Editing an antibody against an ASCH domain protein

Our starting design is an antibody Fv, a heavy and a light variable domain, set against an ASCH domain-containing protein from Bacillota. Nothing here comes from experiment: the structures and the effects on binding are all computed predictions.

The target: MKALNFYSTVYQANLLAAEKRCTIRLGDKRDKYREGDLVWVTYGNRFEPRQKLFTAVIDRVVVKQLGELTAEELQAEDANLKHPEELARFLERIYNRPVTADETVSAIFFSRVLE

The starting design: VH: QVQLVESGPGLVQPSQSLSITCTVSGFSRTNYTDHWVRQSPGKGLEWLGVIFDSGKTRYNAAFISRLSITKDNSKSQVFFKMNSLQPNDTAVYYCDRVLSNADEFDYWGQGTLVTVSA VL: DVLMTQSPLSLPVSLGDQASISCRSSQTLEDRFGDDNLEWYLQKPGQSPKLLIYKGSDLAYGVPDRFSGSGSGTDFTLKISRVEAEDLGVYYCFQWFQGQGTFGGGTKLEIK

The predicted pose of the binder on its target:
């Protein structure tokens, strides 16, 4: 079973409340995360201890250029996102590098499972 | 773009202290960790220690008694200090910034050679 | 302490060959969430090291897909499906587990 790790305490609350149902990552993640896979949803920074929040199932993985993201996909990541450009600026802060509309991204949809 | 530049003394006499400053530019604030790694001539890489975004540190157990890592976020600088240098501490010293809130990016300085005279 | 053993120490190849590099640890690097705390770095001649692979098999952003990582626990392998000139240099595995970091001794990938 693989982990889907998150870093921000804001995400922890949104994840537990089932308000965050998608994470959009740079790159093509189809080989790591596949529809139907069970994953640990974890929280913690690199080089520090991690915590399990819950188990989830991967509902789908959509791979496309960042500029092709729909409003639905953006809002599943963050309800306040309206345009791909806003996500690009957010990802630039996370990855600390330029992010353009032609970057490959993976929109990873997931649902909490009862344990 | 992100650059890390190590600035150190070049030459150090035995039993003296080494101080190296890593200056970071072009970096937007995110969660990160700063590592120090050295490479001896003809040898491989050796991890020395890390300072976390919070300021907490961890050191290689072999160096913990003589190693100190600190930082000044207002100047975008990380400071490496190692006491009681000996000739076998001659190495290229690197600073390496790793994003702690992303899985896959690192940024290395080009290294600074520190020679401890025999 | 965790010991990291790389083999071979030198790997001569022709361009276009497949290459395979091994790293073994004296203790399991798998954490309780099933991730292996094992990274691969490439140091090209005259350059600083650069992250290629993290968590045993995950490619760092921008790394070509001719690179792959496999293995788990104590045995790890880095493969290059078709070696290109830009792939030449020294490959290091690195572990971070239980609060300590350790590099392997390195494997030099070079032209025959």
């Amino acid at each position: 079973m693989k982990a889907l790790n998150f870093y921000s305490t804001v995400y922890q609350a949104n994840l537990l409340a089932a308000e965050k149902r998608c994470t959009i990552r740079l790159g093509d993640k189809r080989d790591k995360y596949r529809e139907g896979d069970l994953v640990w949803v974890t929280y913690g920074n690199r080089f520090e201890p991690r915590q399990k929040l819950f188990t989830a199932v991967i509902d789908r993985v959509v791979v496309k250029q960042l500029g092709e993201l729909t409003a639905e996909e953006l809002q599943a990541e963050d309800a306040n996102l309206k345009h791909p450009e806003e996500l690009a600026r957010f990802l630039e802060r996370i990855y600390n590098r330029p992010v353009t509309a032609d970057e490959t991204v993976s929109a990873i949809f997931f649902s909490r499972v009862l344990e | 773009q992100v650059q890390l530049v190590e600035s150190g003394p070049g030459l150090v006499q035995p039993s003296q202290s080494l101080s190296i400053t890593c200056t970071v530019s072009g970096f937007s604030r995110t969660n990160y960790t700063d590592h120090w790694v050295r490479q001896s001539p003809g040898k491989g890489l050796e991890w020395l220690g890390v300072i976390f975004d919070s300021g907490k540190t961890r050191y290689n157990a072999a160096f913990i008694s003589r190693l100190s890592i600190t930082k000044d976020n207002s100047k975008s600088q990380v400071f490496f200090k190692m006491n009681s240098l000996q000739p076998n501490d001659t190495a290229v010293y690197y600073c390496d910034r790793v994003l702690s809130n992303a899985d896959e990016f690192d940024y290395w300085g080009q290294g600074t050679l520190v020679t401890v005279s025999a | 302490d965790v010991l990291m053993t790389q083999s071979p120490l030198s790997l001569p190849v022709s361009l276009g060959d497949q290459a395979s590099i091994s790293c073994r640890s004296s203790q399991t690097l798998e954490d309780r969430f099933g991730d292996d705390n094992l990274e691969w770095y490439l140091q090209k001649p005259g350059q600083s090291p650069k992250l290629l692979i993290y968590k045993g098999s995950d490619l760092a952003y921008g790394v070509p897909d001719r690179f792959s990582g496999s293995g788990s626990g104590t045995d790890f392998t880095l493969k290059i499906s078709r070696v290109e000139a830009e792939d030449l240099g020294v490959y290091y595995c690195f572990q971070w587990f239980q609060g300590q970091g350790t590099f392997g001794g390195g494997t030099k990938l070079e032209i025959k």

Residues are numbered sequentially along each chain, not by an antibody scheme. Those called heavy or light belong to the binder.

Heavy CDR-H3 lies across target Tyr7, Asn45, Arg46 and Tyr95, while CDR-H1 meets target Asn96. Heavy His35, Phe52 and Val98 and light Trp96 gather around target Phe47. Light Phe33 rests on a patch that includes target Trp40, Thr42 and Lys52, and acidic light-chain residues pair with target Lys32, Arg46 and Arg50. Each round edits the best design so far, which we call the template.

Round 1. What happens to affinity for the target when heavy Ser100→Arg is introduced? Prediction: affinity holds about steady.

This CDR-H3 serine sits against target Asn45. Arginine keeps that contact and adds a backbone hydrogen bond with target Arg46 and a salt bridge to target Glu48. Meanwhile heavy Asp103 loses its salt bridge to target Arg25, so gains and losses may cancel. We keep the template.

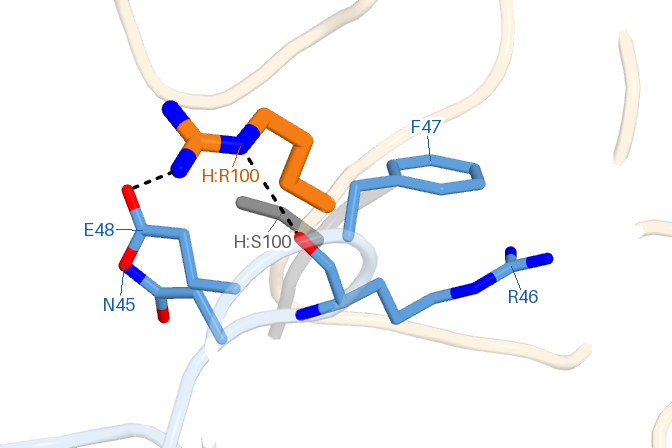
Heavy Ser100→Arg beside target Asn45, Arg46 and Glu48, with the old side chain in gray, the new in orange and target residues in blue. Here and below, any dashes link polar atoms that lie close in one sampled model; the discussion ignores those that don't recur across predictions.

Round 2. How would heavy Val98→Ala together with light Glu30→Leu change engagement with the target? Prediction: the pair strengthens engagement.

Heavy Val98, at the start of CDR-H3, touches target Arg46 and Phe47; alanine touches only Phe47. Heavy Phe105 gains a backbone hydrogen bond to target Arg46, though heavy Asp103 again loses target Arg25. Light position 30, in CDR-L1, has no lasting contact before or after. Perhaps the smaller alanine lets the loop settle, but we cannot divide the credit. Both edits enter the template.

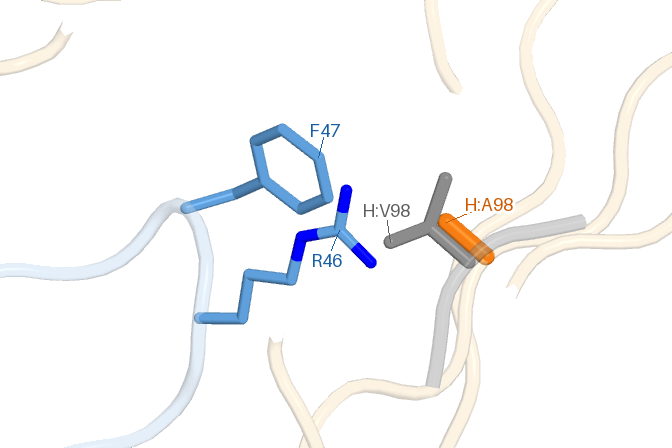
Heavy Val98→Ala with target Arg46 and Phe47.

Round 3. Is heavy Asp106→Tyr affinity-enhancing, affinity-reducing or affinity-neutral? Prediction: affinity-reducing.

The aspartate, in CDR-H3, only grazes target Arg46. Tyrosine lies against that arginine and hydrogen-bonds to it, and other heavy residues pick up contacts around target Tyr7, Thr9 and Val10. These gains do not explain the result. One possibility is that a negative charge near the arginine is worth more than a ring. Aspartate stays.

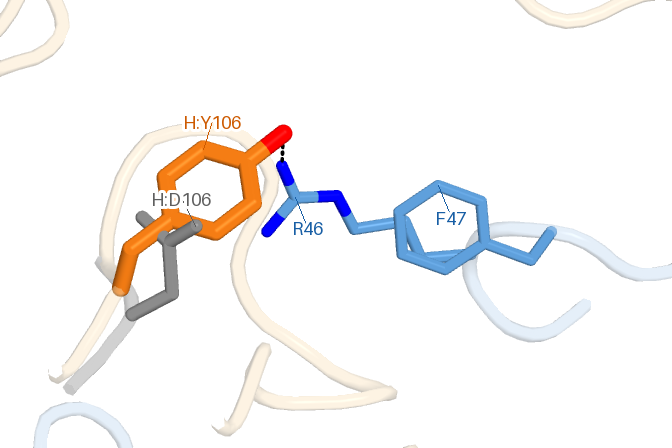
Heavy Asp106→Tyr with target Arg46 and Phe47.

Round 4. What happens to affinity when light Tyr54→Trp is introduced? Prediction: it stays much the same.

This framework tyrosine just brushes target Lys29, and tryptophan finds no regular partner. Elsewhere, heavy Asp106 forms a salt bridge with target Arg46. Exchanging one ring for another at such a marginal contact seems to matter little, and the template is unchanged.

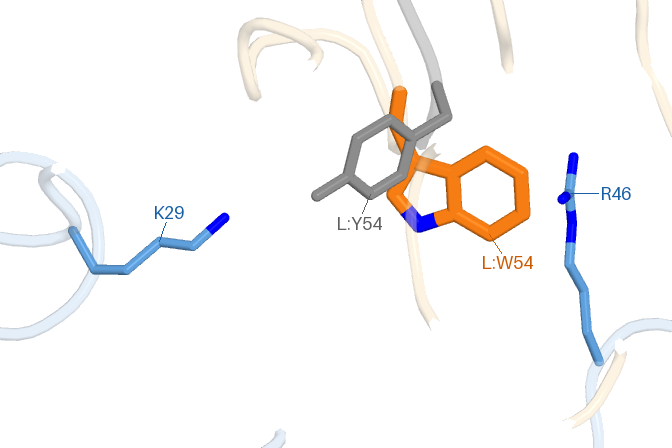
Light Tyr54→Trp with target Lys29 and Arg46.

Round 5. How would heavy Asn101→Thr change engagement? Prediction: it strengthens engagement.

In the middle of CDR-H3, asparagine lies against target Tyr7 and Ile94. Threonine instead touches target Val10 and hydrogen-bonds to the backbone of target Ile94, while heavy Asn31 gains a hydrogen bond to target Thr9. A compact side chain offering both a methyl and a hydroxyl plausibly suits this partly polar, partly greasy surface. Threonine joins the template.

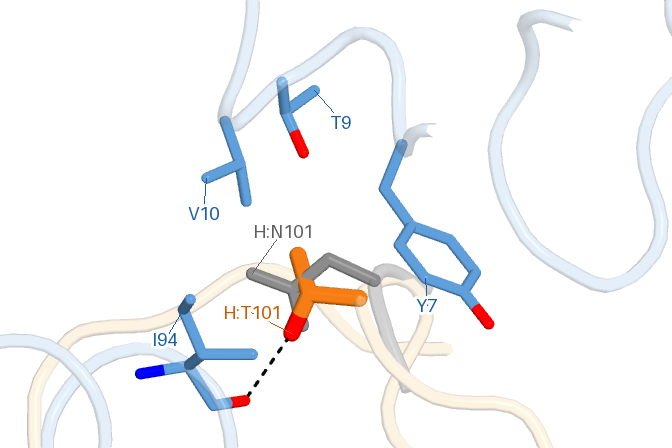
Heavy Asn101→Thr with target Tyr7, Thr9, Val10 and Ile94.

Round 6. Where does light Tyr61→Trp belong: enhancing, reducing or neutral for affinity? Prediction: affinity-reducing.

This CDR-L2 tyrosine rests on target Leu26 and Gly27 and hydrogen-bonds to target Glu103. Tryptophan spreads over target Leu26, Tyr95, Arg97 and Glu103, but the hydrogen bond goes, as do heavy-chain contacts with target Thr9 and Val10. The broader ring apparently cannot make up for a well-placed hydroxyl. We keep tyrosine.

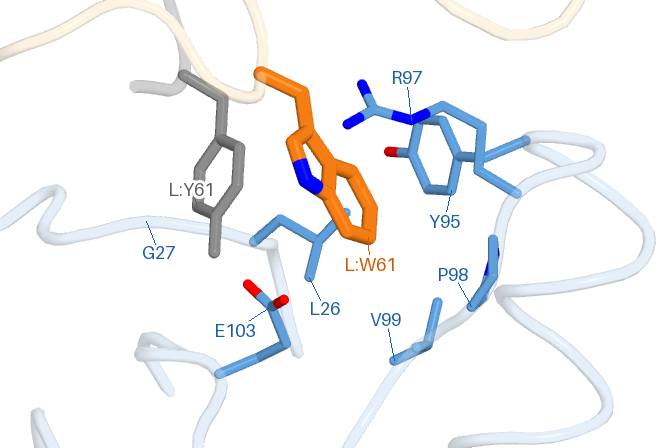
Light Tyr61→Trp with target Leu26, Gly27, Tyr95, Arg97 and Glu103.

Round 7. What happens to affinity when heavy Leu99→Ile is introduced? Prediction: affinity rises.

Both isomers lean on target Tyr95 from CDR-H3, so the visible changes lie around them. Heavy Val2 and Tyr107 now press against target Asn96, and heavy Thr30 reaches target Ile94, although the hydrogen bonds gained in round 5 disappear. Isoleucine branches closer to the backbone, which may hold the loop in a way that seats its neighbours better. It is carried forward.

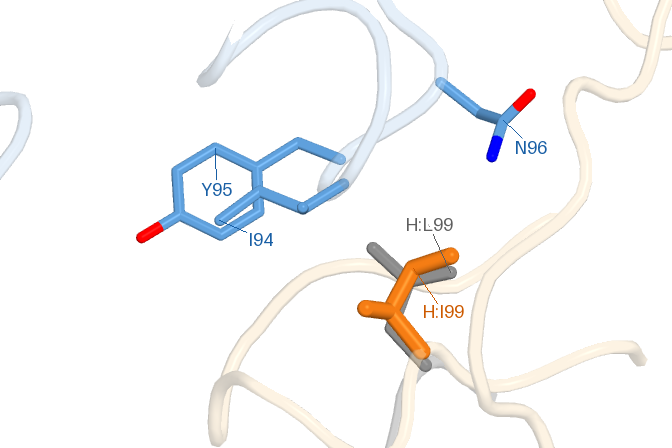
Heavy Leu99→Ile with target Ile94, Tyr95 and Asn96.

Round 8. How would heavy Ile99→Leu together with heavy Phe105→Val change engagement? Prediction: they weaken it greatly.

The restored leucine no longer sits on target Tyr95 and only skims nearby residues. Further along CDR-H3, phenylalanine covers target Tyr95 and Arg97; valine keeps Tyr95 and makes a backbone hydrogen bond to target Arg46, but gives up Arg97. Heavy Ala102 also leaves target Tyr95. The hydrophobic cover over that tyrosine seems to thin, and either edit may contribute. Neither is kept.

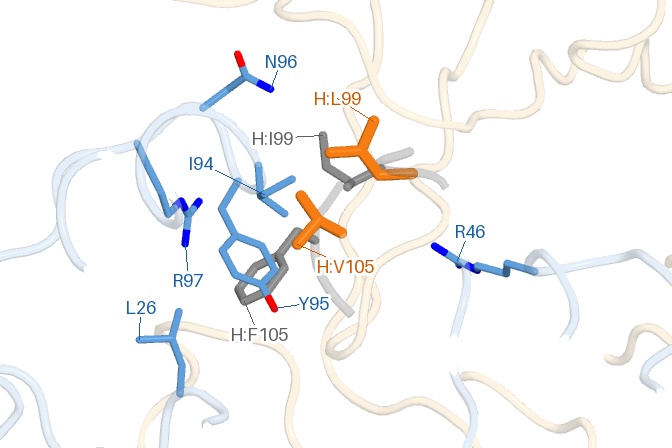
Heavy Ile99→Leu and Phe105→Val with target Arg46, Ile94, Tyr95, Asn96 and Arg97.

Round 9. Is light Asp58→His affinity-enhancing, affinity-reducing or affinity-neutral? Prediction: strongly affinity-reducing.

The CDR-L2 aspartate forms a salt bridge with target Lys32. Histidine still touches the lysine but has no negative charge to offer it. Heavy-chain contacts with target Tyr7, Ile94 and Tyr95 also drop away, suggesting that this charge pair helps position the whole antibody. Aspartate remains.

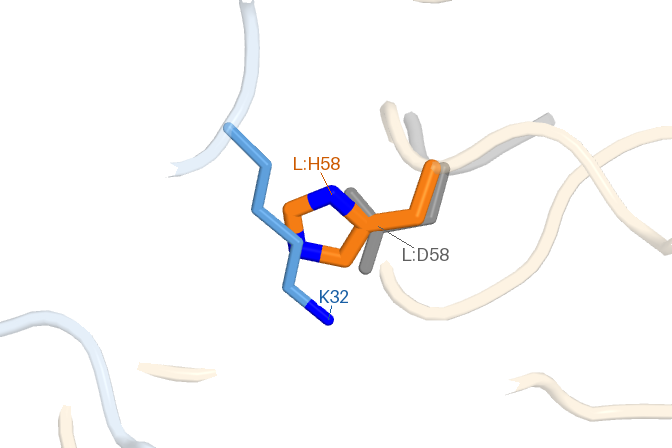
Light Asp58→His with target Lys32.

Round 10. What happens to affinity when heavy Thr101→Ile is introduced? Prediction: affinity falls.

In the present template, threonine lies against target Tyr7 and Thr9. Isoleucine keeps Tyr7 and trades Thr9 for target Ile94, the same partners asparagine had. With threonine predicted to beat both a polar and a nonpolar alternative, its small size or its hydroxyl may be what counts. It stays.

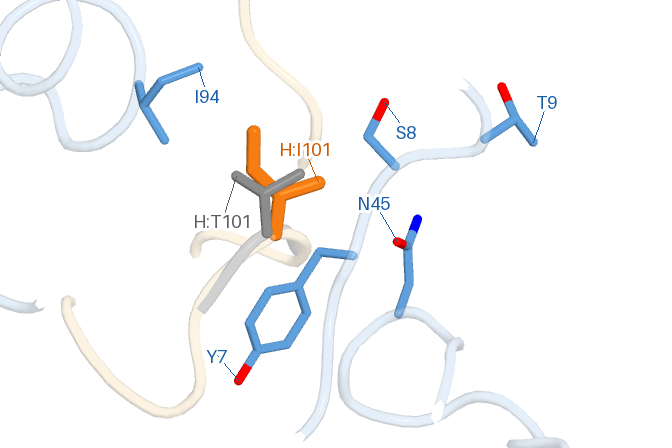
Heavy Thr101→Ile with target Tyr7, Thr9 and Ile94.

Round 11. How would heavy Ala102→Leu change engagement? Prediction: it weakens engagement sharply.

This CDR-H3 alanine sets its methyl against target Tyr95. Leucine touches both that tyrosine and target Ile94, but heavy Thr30 loses its own contact with Ile94. Crowding is a reasonable guess, though so small a change in contacts hardly accounts for so large an effect. We retain alanine.

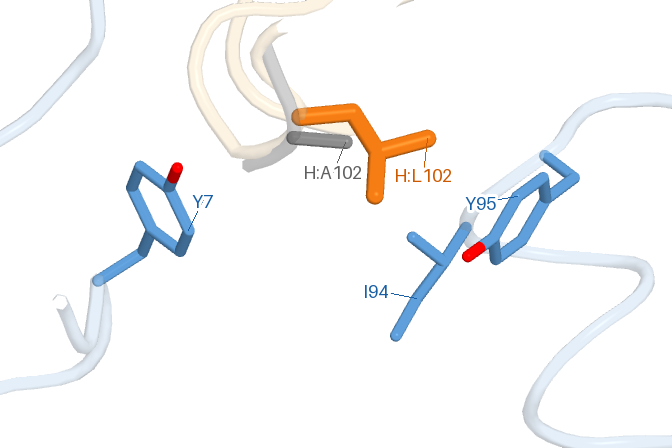
Heavy Ala102→Leu with target Tyr7, Ile94 and Tyr95.

Round 12. Taken together, are heavy Ser28→Thr and heavy Phe105→Val enhancing, reducing or neutral for affinity? Prediction: strongly affinity-reducing.

In CDR-H1, threonine preserves the serine's backbone hydrogen bond to target Asn96, adds a side-chain bond to it and touches target Arg93. Valine again loses target Arg97, and heavy Ile99 comes off target Tyr95. Both designs carrying this valine fare badly, which casts suspicion on removing the ring, but the edit is never tested alone. The template stands.

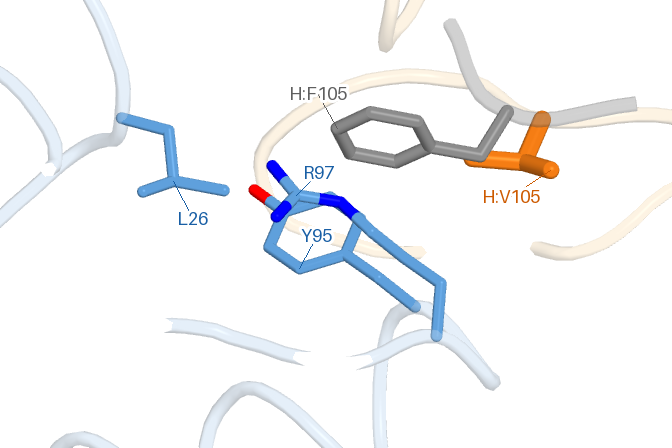
Heavy Phe105→Val with target Leu26, Tyr95 and Arg97.

Round 13. What happens to affinity when heavy Asn31→Gly is introduced? Prediction: affinity falls steeply.

This CDR-H1 asparagine makes only glancing contact with target Ser8 and Asn45, and glycine does the same with target Thr9. Despite some new contacts elsewhere, heavy Thr30, Ile99 and Ser100 lose their links to target Ile94, Tyr95 and Arg46, respectively. Glycine's flexibility may unsettle this loop and the neighbouring CDR-H3. Asparagine is kept.

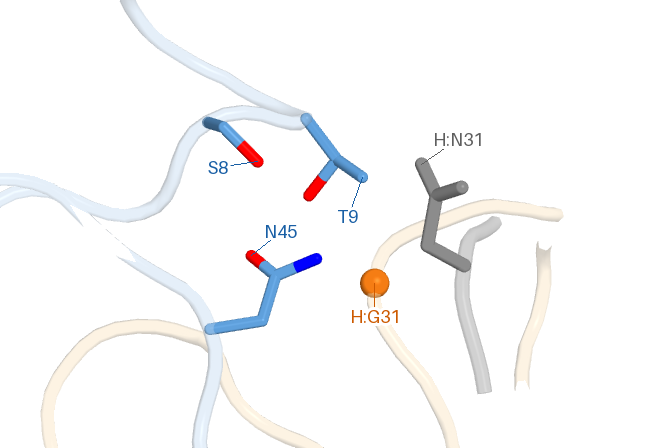
Heavy Asn31→Gly with target Ser8, Thr9 and Asn45.

Round 14. How would heavy Ile99→Tyr change engagement? Prediction: it weakens engagement greatly.

Tyrosine meets target Tyr95 just as isoleucine does. However, heavy Ser28 loses its backbone hydrogen bond to target Asn96, and heavy Asp103 parts from target Tyr7 and Arg50, the arginine pairing with light Asp31 instead. Leucine, isoleucine and tyrosine can all reach the same partner, so the difference probably lies in how their shapes fit the surrounding loops. Isoleucine stays.

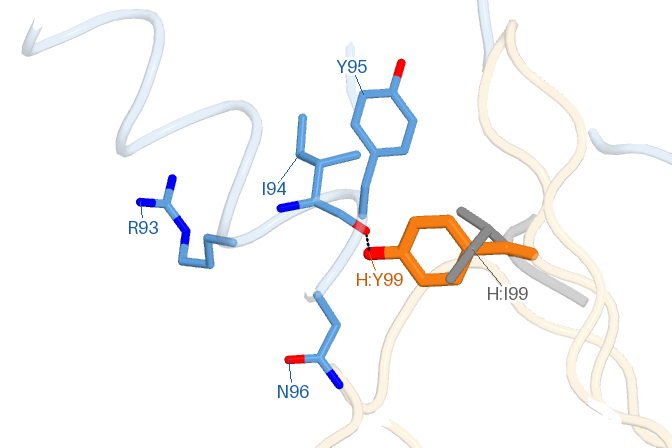
Heavy Ile99→Tyr with target Arg93, Ile94, Tyr95 and Asn96.

Round 15. Is light Phe33→Tyr affinity-enhancing, affinity-reducing or affinity-neutral? Prediction: affinity-reducing.

The CDR-L1 phenylalanine nestles among target Thr42, Arg50, Gln51 and Lys52. Tyrosine keeps Thr42 and Lys52, touches target Trp40 and gains hydrogen bonds to the backbone of target Ala3 and Lys52, but leaves Arg50 and Gln51. Accommodating the hydroxyl may pull the ring from a better seat. We keep phenylalanine.

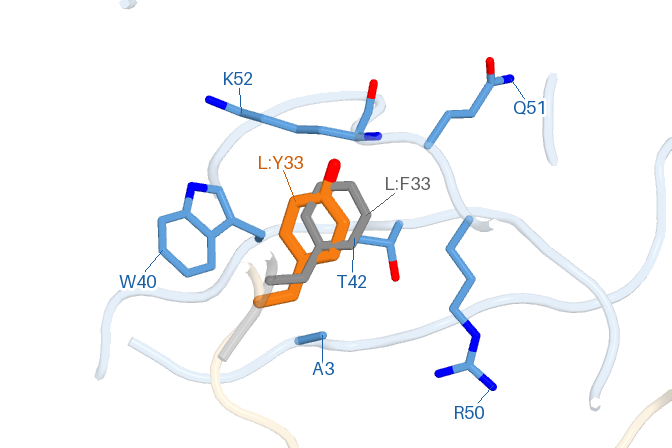
Light Phe33→Tyr with target Ala3, Trp40, Thr42, Arg50, Gln51 and Lys52.

Round 16. What happens to affinity when light Asp35→Ile is introduced? Prediction: affinity drops a long way.

This CDR-L1 aspartate, paired with target Arg50 in the starting design, now only skirts that residue and target Ala3. Isoleucine presses against both, but hydrogen bonds from heavy Tyr107 to the backbone of target Tyr95 and from light Tyr54 to target Lys29 are lost. Even a loosely placed negative charge may suit this basic surface better than a hydrocarbon. The edit is dropped.

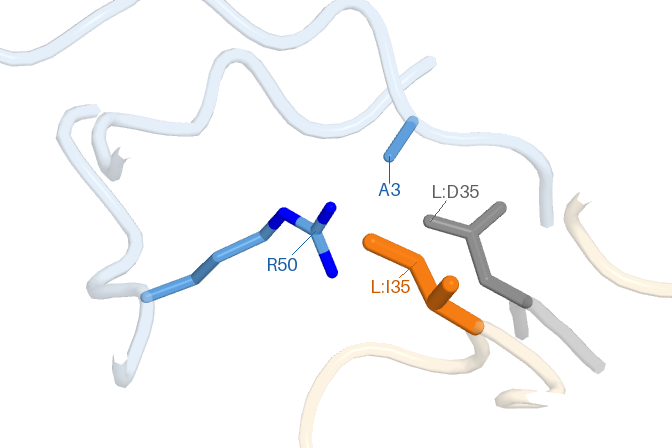
Light Asp35→Ile with target Ala3 and Arg50.

The best design overall is therefore the template from round 7, carrying heavy Val98→Ala, Leu99→Ile and Asn101→Thr with light Glu30→Leu. It is predicted to bind far better than the starting design, and its interface is modelled with confidence.

The final design: VH: QVQLVESGPGLVQPSQSLSITCTVSGFSRTNYTDHWVRQSPGKGLEWLGVIFDSGKTRYNAAFISRLSITKDNSKSQVFFKMNSLQPNDTAVYYCDRAISTADEFDYWGQGTLVTVSA VL: DVLMTQSPLSLPVSLGDQASISCRSSQTLLDRFGDDNLEWYLQKPGQSPKLLIYKGSDLAYGVPDRFSGSGSGTDFTLKISRVEAEDLGVYYCFQWFQGQGTFGGGTKLEIK

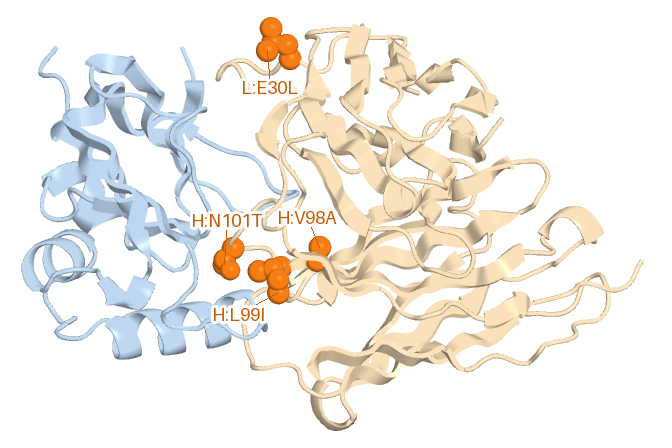
The whole final complex, with the target in pale blue, the binder in pale orange and side chains that differ from the start as orange spheres.

So what does this target want? The predictions favor a closely fitted hydrophobic cover for target Tyr95: isoleucine at heavy 99, alanine at heavy 102 and probably the phenylalanine ring at heavy 105. They favor threonine at heavy 101, beside target Tyr7 and Thr9, and asparagine over glycine at heavy 31. Target Phe47 remains enclosed by heavy Thr33, His35, Phe52 and Ala98 and light Trp96, while heavy Ser28 and Tyr107 supply hydrogen bonds around target Asn96.

On the light chain, the predictions favor phenylalanine at 33 and tyrosine at 61, its hydroxyl facing target Glu103. They also favor acids near the target's basic residues: light Asp58 for target Lys32, light Asp35 near target Arg50 and heavy Asp106 near target Arg46. They argue against removing those charges or adding bulk at heavy 99, 101 and 102, even when the new side chain touches more of the target.